The target is a DUF3179 domain-containing protein from Bryobacterales.

Target sequence: MKPHRRTFLALLLGAPWAALPAERSARGTLTMAGGRPALRTPAGALVYPSGDEPTMGVLRDQRLLGFDMELMGAFTSPDRFTVNPIHTRSIFVHRDGKRLMVTYWCDVCAIRTYTPGKCWCCQEETALDLREKDDAP

Starting nanobody, numbered sequentially along the chain: QVQLVETGGGLVQPGGSLKLSCAASGSIFSFDNMGWYRQAPGKQRELVATMFDGGRTFSEDSVKGRFTISRDNAKNTVYLQMNSLKPEDTAVYYCNARRTRRGSVHYWGQGTQVTVSS

Backbone model:
Amino acid sequence: MKPHRRTFLALLLGAPWAALPAERSARGTLTMAGGRPALRTPAGALVYPSGDEPTMGVLRDQRLLGFDMELMGAFTSPDRFTVNPIHTRSIFVHRDGKRLMVTYWCDVCAIRTYTPGKCWCCQEETALDLREKDDAP
Amino acid sequence: QVQLVETGGGLVQPGGSLKLSCAASGSIFSFDNMGWYRQAPGKQRELVATMFDGGRTFSEDSVKGRFTISRDNAKNTVYLQMNSLKPEDTAVYYCNARRTRRGSVHYWGQGTQVTVSS
């Protein structure tokens, strides 16, 4: 067997495959620590999520404080977690045995969004609407 | 048109208890949450505890287990039972009510002083 074929196969199997981290889960109660959103894990440790501005807008929504939350993304250190920006896959509340997506609903325009704020159609503040993923209209 | 009136502040020794009351009056909407903030000298105002419509509560970690928020079912009144008070709890306590339907609006009381002196 030629050494270059073994080397080529090992490089293909080792380097690009190992560089893609598996998506991880961070689970805890949403709180504020030092003016920042944080998850308090069941063990009592704090995990500090980060993400794009829409993601941080969700995590700063006071209506979510105290919920048991699950975030999908990747740890960048033991206590730092980068949230996947696709919120239908990355931001959940666990309540009454159900895993609920965090959504926002405008009842005037019948529009669902995934960040808090005013509806771009009518400028009314959207309502928090926790839904199972299969219940999305 | 909404007014919030706090009562129950005062001076207390460490380890003591106080109960704050906040009554909402005027033309009253359904609030998303109603609760308490505090501001110590030289510090930013911080959320202490709040009660959401439907009865769910949140308390900041530094007061959890010591402070309990409750509501009078017949009134737009919330209470903050403060037990095991510490000198670091010394602050002006402000009632807050938040409405997010038809625009996000905070309503604030004038504040009540809580002093925990050793």
């Amino acid at each position: 067997m030629k050494p270059h074929r073994r080397t080529f196969l090992a490089l293909l199997l080792g380097a690009p495959w190992a560089a893609l981290p598996a998506e991880r889960s961070a689970r805890g109660t949403l709180t504020m620590a030092g003016g920042r959103p944080a998850l308090r894990t069941p063990a009592g440790a704090l995990v500090y999520p980060s993400g794009d501005e829409p993601t941080m807008g969700v995590l700063r929504d006071q209506r979510l404080l105290g919920f048991d939350m699950e975030l999908m993304g990747a740890f960048t250190s033991p206590d730092r977690f980068t949230v996947n920006p696709i919120h239908t896959r990355s931001i959940f509340v666990h309540r009454d045995g159900k895993r609920l997506m965090v959504t926002y609903w405008c009842d005037v325009c019948a529009i669902r969004t995934y960040t808090p704020g005013k509806c771009w159609c009518c400028q009314e503040e959207t309502a928090l609407d926790l839904r199972e993923k299969d219940d999305a209209p | 048109q909404v007014q919030l009136v706090e009562t129950g502040g005062g001076l207390v020794q460490p380890g003591g208890s106080l109960k704050l009351s906040c009554a909402a009056s005027g033309s009253i909407f359904s609030f998303d949450n109603m609760g308490w903030y505090r501001q110590a000298p030289g510090k930013q105002r911080e959320l202490v505890a709040t009660m959401f419509d439907g009865g769910r509560t949140f308390s900041e970690d530094s007061v959890k287990g010591r402070f309990t928020i409750s509501r009078d079912n017949a009134k737009n009144t919330v209470y903050l039972q403060m037990n095991s008070l510490k000198p670091e709890d010394t602050a002006v306590y402000y009632c807050n009510a938040r409405r997010t339907r038809r625009g996000s609006v905070h309503y604030w009381g004038q504040g009540t002083q809580v002093t925990v002196s050793s």

Every structure and binding effect here comes from computation, not from measurement.

Does Arg102Leu, in the nanobody's CDR3, gain or lose affinity? Neither, by prediction, so the starting design remains the parent. Arg102 lies against the target's Glu124 and hydrogen-bonds to it through the backbone, while leucine only grazes it. That contact seems to contribute little in this design.

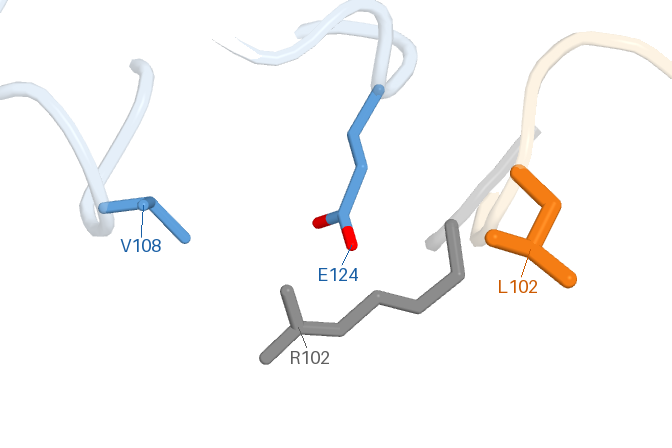
Arg102Leu near the target's Val108 and Glu124, with the old side chain gray, the new one orange and target residues blue. Throughout, dashed lines are the polar contacts of just the one model drawn; the discussion ignores those that don't recur across predictions.

Which way does Thr100Trp + Arg101Lys, also in CDR3, shift affinity? Upward, in the model, and this candidate becomes the parent. Thr100 rested on the target's Glu125, whereas the broad tryptophan ring covers its Gln62 and Arg63. Lys101 forms a salt bridge with target Asp107, where arginine had no lasting contact. A close approach between like charges, binder Arg98 and target Arg63, also disappears. Either replacement could account for the gain.

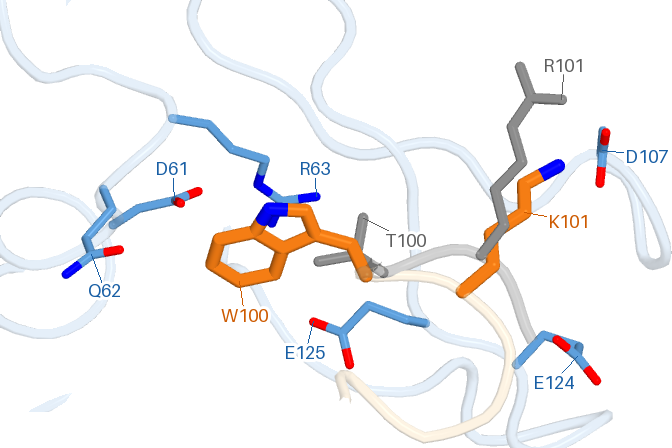
Thr100Trp + Arg101Lys with the target's Gln62, Arg63, Asp107 and Glu125.

Does Phe52Glu + Arg98Leu help, hurt or make no difference? It is predicted to hurt badly. In the parent, Phe52 of CDR2 sits against the target's Gln62 and Arg63, and Arg98 hydrogen-bonds to that same glutamine. The candidate cannot be placed reliably, so its contacts are unknown. Giving up both a ring and a hydrogen-bond donor at this patch may be too much.

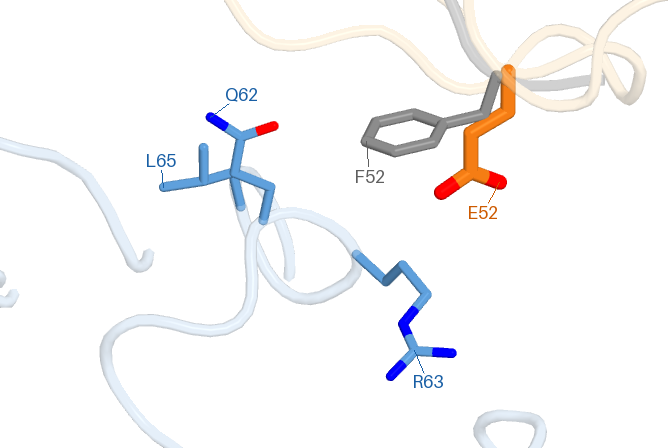
Phe52Glu laid onto the parent's pose, near the target's Gln62, Arg63 and Leu65.

Is affinity gained or lost with Phe29Ser + Met34Val + Phe58Tyr? The prediction is a gain, and all three replacements carry forward. The CDR1 positions, 29 and 34, have no consistent target contact before or after. In CDR2, Tyr58 keeps phenylalanine's packing against the target's Thr31 and Leu65 and adds hydrogen bonds to Thr31 and the Met32 backbone. Its hydroxyl is a plausible explanation, though indirect CDR1 effects cannot be excluded.

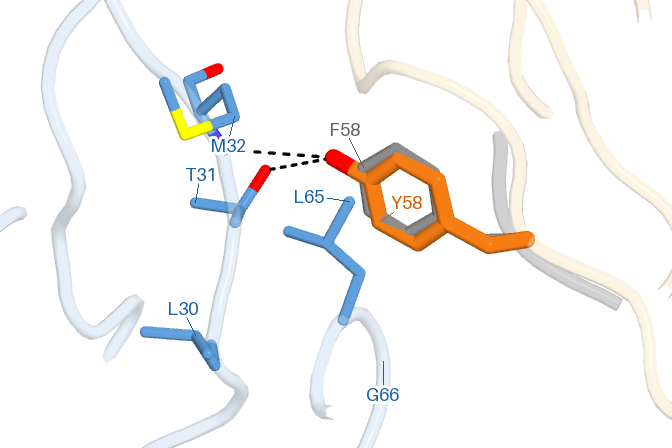
Phe58Tyr beside the target's Thr31, Met32 and Leu65.

In which direction does Asn33His + Phe52Leu + Gly103Ala move affinity? Sharply downward, as computed. His33 sits more fully against the target's Gln62 than asparagine did, and Ala103 gains a backbone hydrogen bond to its Glu124. But Leu52 gives up the ring's contact with target Gln62 and Arg63, merely brushing Leu65. The binder also loses Arg56's hydrogen bond to the Arg63 backbone and Arg102's to Glu124. These losses probably outweigh the additions.

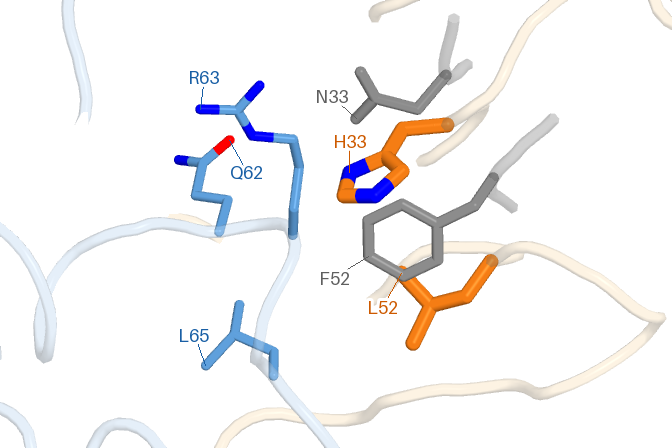
Phe52Leu and Asn33His near the target's Gln62, Arg63 and Leu65.

How does His106Glu rate: helpful, harmful or neutral? Neutral in the model, and the parent stays. Neither side chain at this CDR3 position engages the target steadily. Elsewhere, binder Asp61 and Lys101 settle against target Thr31 and Ala127 respectively, while Arg102 loses its backbone hydrogen bond to Glu124, with no apparent net effect.

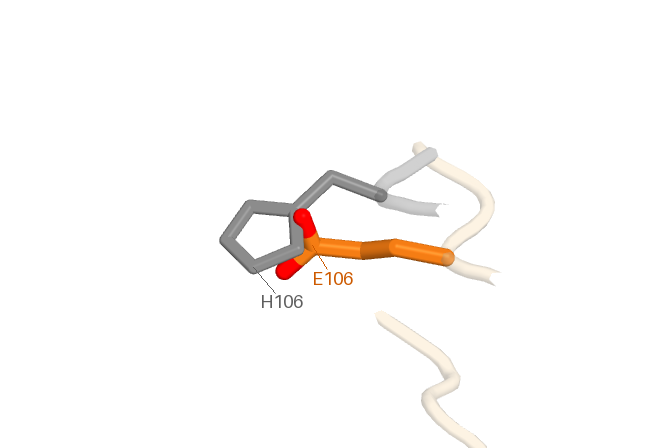
His106Glu, with no target residue close enough to draw.

Does Tyr58Asp gain or lose against the parent? It loses a great deal of predicted affinity, and no dependable binding arrangement emerges. Aspartate is short and charged, so it probably cannot reproduce tyrosine's packing on the target's Thr31 and Leu65 or reach the Met32 backbone. Burying a charge beside a leucine would also be costly.

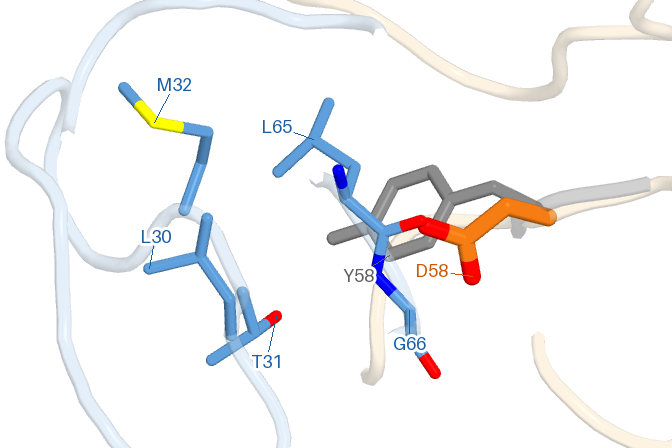
Tyr58Asp laid onto the parent's pose, beside the target's Thr31, Met32 and Leu65.

Where does Phe52Leu + Arg98Lys + Trp100Tyr send affinity? Down, according to the prediction. Lys98 hydrogen-bonds to the target's Gln62, which arginine only skims in this parent. However, Leu52 makes just glancing contact with target Gln62 and Leu65, and Tyr100 keeps only Arg63 from a tryptophan footprint that also spanned Gln62 and Glu125. Thinner coverage of this patch is a likely cause.

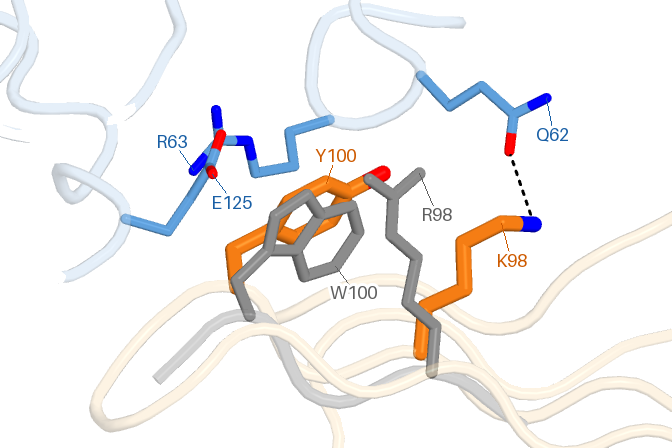
Trp100Tyr and Arg98Lys with the target's Gln62, Arg63 and Glu125.

Is Phe52Tyr + Arg102Tyr + Ser104Asn a help, a hindrance or neither? A predicted hindrance. Tyr52 stays against the target's Arg63 but trades packing on Gln62 for a hydrogen bond to its backbone. Tyr102 preserves the backbone bond to target Glu124, Asn104 meets Glu125 more closely than serine did, and binder Asp61 comes against target Thr31. These contacts do not clearly explain the drop.

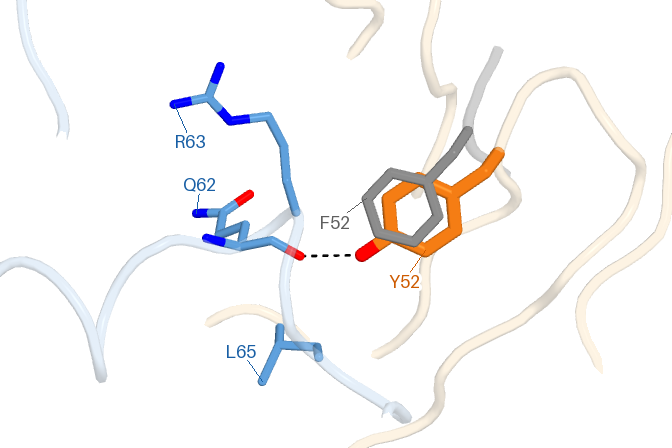
Phe52Tyr near the target's Gln62, Arg63 and Leu65.

Does Asn33Ala, in CDR1, bring a gain or a loss? A gain in computed affinity, making this the new parent. Alanine, like asparagine, only brushes the target's Gln62. The differences appear in CDR3, where Lys101 rests against target Ala127 and Arg102 forms a salt bridge with Asp107. A smaller residue at 33 may let that neighboring loop settle more favorably.

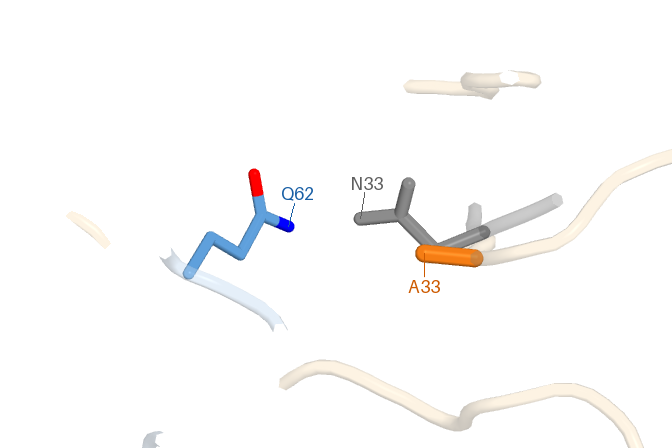
Asn33Ala beside the target's Gln62.

Which way does affinity go with Arg56Met, in CDR2? Steeply down in the prediction, with no trustworthy placement on the target. Arg56 hydrogen-bonds to the backbone of the target's Arg63 and Leu65 while lying against Phe67. Methionine is also long and flexible, but cannot donate those hydrogen bonds, which suggests that arginine's charged tip is what matters.

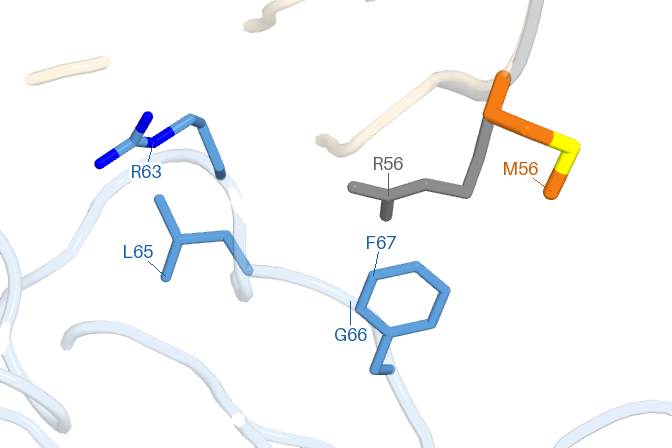
Arg56Met laid onto the parent's pose, near the target's Arg63, Leu65 and Phe67.

Does Trp100Gln + Lys101His help, hurt or leave things level? The model says it hurts severely. Gln100 hydrogen-bonds to the target's Arg63 but abandons tryptophan's broad packing, and His101 loses lysine's contact with target Ala127. Binder Arg98 again crowds the like-charged Arg63. A new hydrogen bond from binder Ser104 to target Glu125 apparently cannot compensate.

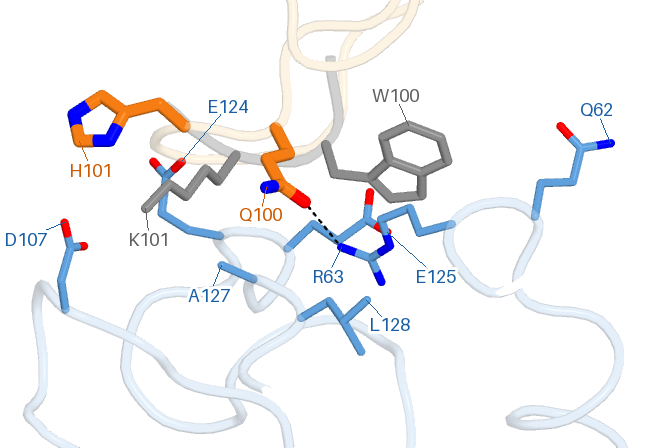
Trp100Gln + Lys101His among the target's Gln62, Arg63, Glu125 and Ala127.

Would Tyr58Asn + Trp100His gain or lose affinity? A large loss is expected, and the candidate's position on the target is too uncertain to read contacts from. Both replacements shrink large aromatics, one bonded to the target's Thr31 and Met32, the other spread over its Gln62, Arg63 and Glu125. Smaller, polar side chains probably leave these surfaces poorly covered.

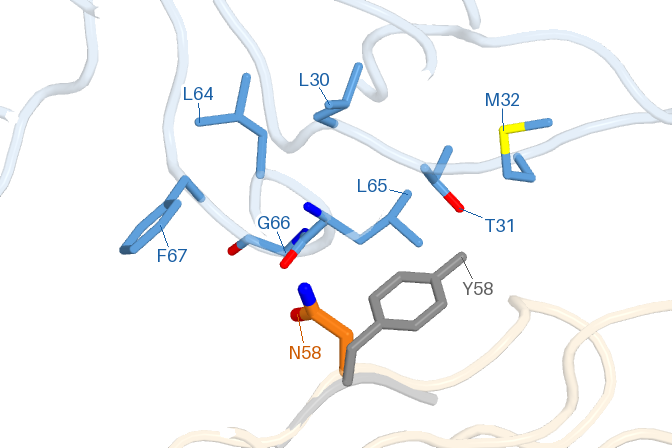
Tyr58Asn laid onto the parent's pose, beside the target's Thr31, Met32 and Leu65.

In what direction does Ser104Arg, in CDR3, push affinity? Far downward, as modelled. Serine hardly reaches the target's Glu125, and arginine forms a salt bridge with it. Yet binder Lys101 leaves target Ala127, and Arg102 loses its salt bridge with Asp107. The new charge pair seems to come at the expense of the loop's overall fit.

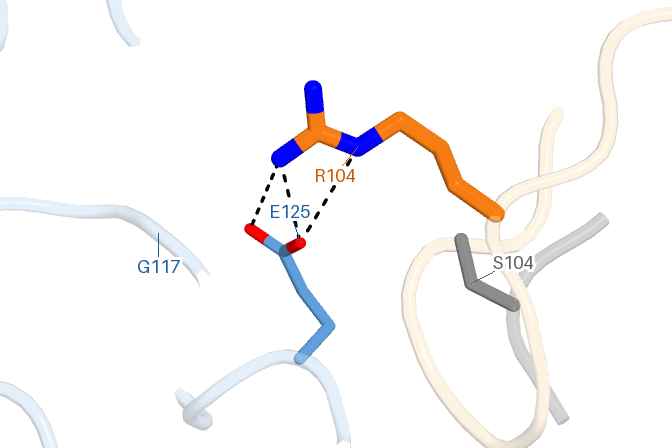
Ser104Arg with the target's Gly117 and Glu125.

Is Thr50Leu + Arg56Ser + Gly103Ser helpful, harmful or neutral? Very harmful, by prediction, with no credible bound arrangement. In the parent, Thr50 of CDR2 grazes the target's Gln62, and Gly103 makes a backbone hydrogen bond to its Glu124. Ser56 is probably too short to replace arginine's bonds to the target backbone. That would fit the methionine result, although the other replacements may contribute.

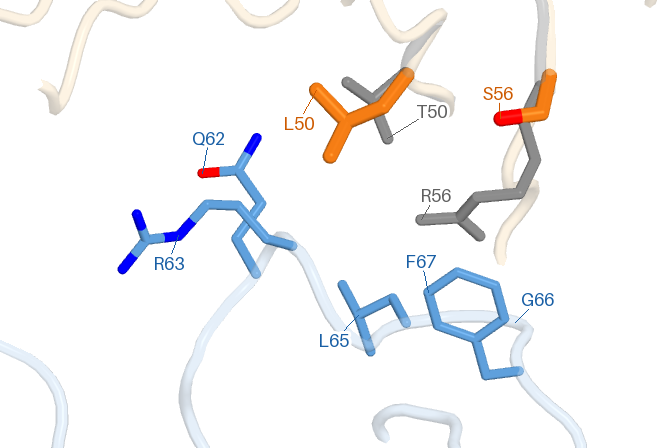
Arg56Ser and Thr50Leu laid onto the parent's pose, near the target's Gln62, Arg63, Leu65 and Phe67.

Does affinity rise or fall with Arg56Val + Tyr58Asn + Ser104Asp? Computed affinity falls heavily, and again the complex cannot be modelled with confidence. Valine has no side-chain donor for the target's Arg63 and Leu65 backbone, and asparagine lacks the ring that lay on its Thr31 and Leu65. Asp104 could also repel target Glu125. Any of these might be responsible.

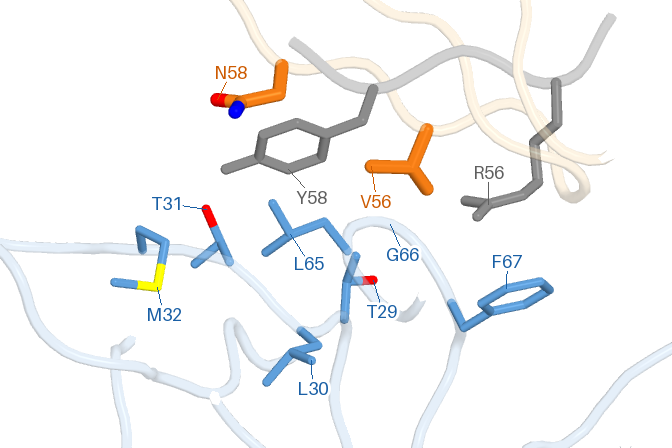
Tyr58Asn and Arg56Val near the target's Thr31, Met32, Leu65 and Phe67.

Which way does Thr50Ser + Phe52Tyr move affinity? Strongly downward, in the prediction. Ser50 loses threonine's faint contact with the target's Gln62. Tyr52 lies against Gln62 and hydrogen-bonds to its backbone, but lets go of Arg63. Farther off, binder Tyr58 loses its hydrogen bond to target Thr31, and Lys101 its contact with Ala127. These modest chemical changes may shift how the whole nanobody sits.

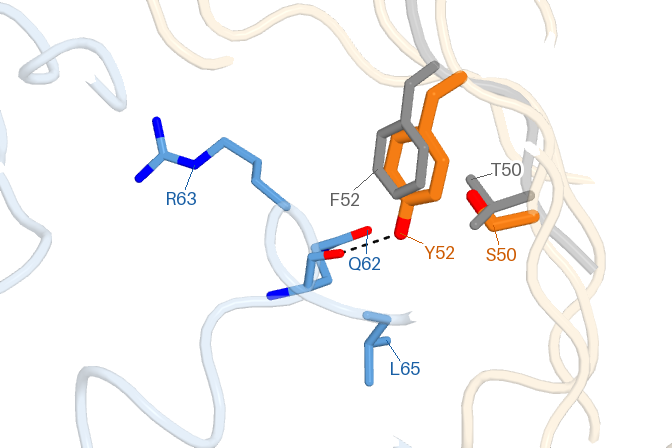
Phe52Tyr and Thr50Ser near the target's Gln62, Arg63 and Leu65.

The best design overall carries Phe29Ser + Asn33Ala + Met34Val + Phe58Tyr + Thr100Trp + Arg101Lys. Its predicted binding is far better than the starting nanobody's, though its modelled interface is only moderately confident.

Final sequence: QVQLVETGGGLVQPGGSLKLSCAASGSISSFDAVGWYRQAPGKQRELVATMFDGGRTYSEDSVKGRFTISRDNAKNTVYLQMNSLKPEDTAVYYCNARRWKRGSVHYWGQGTQVTVSS

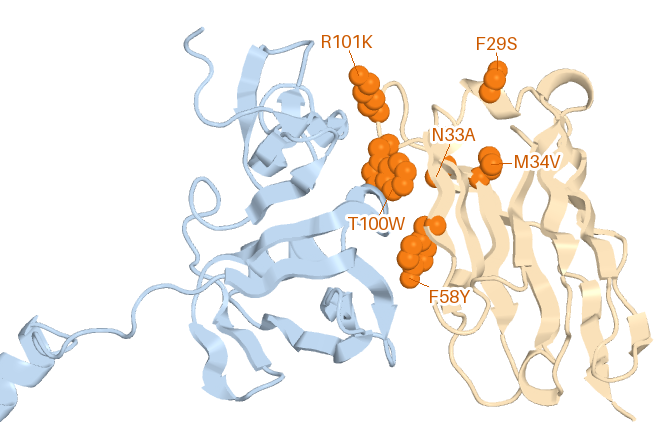
The whole final complex, with the target pale blue, the binder pale orange and side chains that differ from the start as orange spheres.

The predictions favor a binder that covers the target's Gln62 and Arg63 with aromatic rings, phenylalanine at 52 and tryptophan at 100. Every candidate that replaces either does worse, though always alongside other replacements. Single replacements give firmer support to Arg56, which bonds to the target's Arg63 and Leu65 backbone, and Tyr58, which combines packing on its Thr31 and Leu65 with hydrogen bonds to Thr31 and Met32.

Around that core, the models favor a small alanine at 33 and serine over arginine at 104. In the best design, Lys101 rests on the target's Ala127, Arg102 pairs with its Asp107, Arg98 hydrogen-bonds to its Gln62, and the framework's Asp61 pairs with its Arg40. The predictions argue against shrinking the aromatics, removing the hydrogen-bond donors at 56, or adding a polar contact that disturbs the existing fit.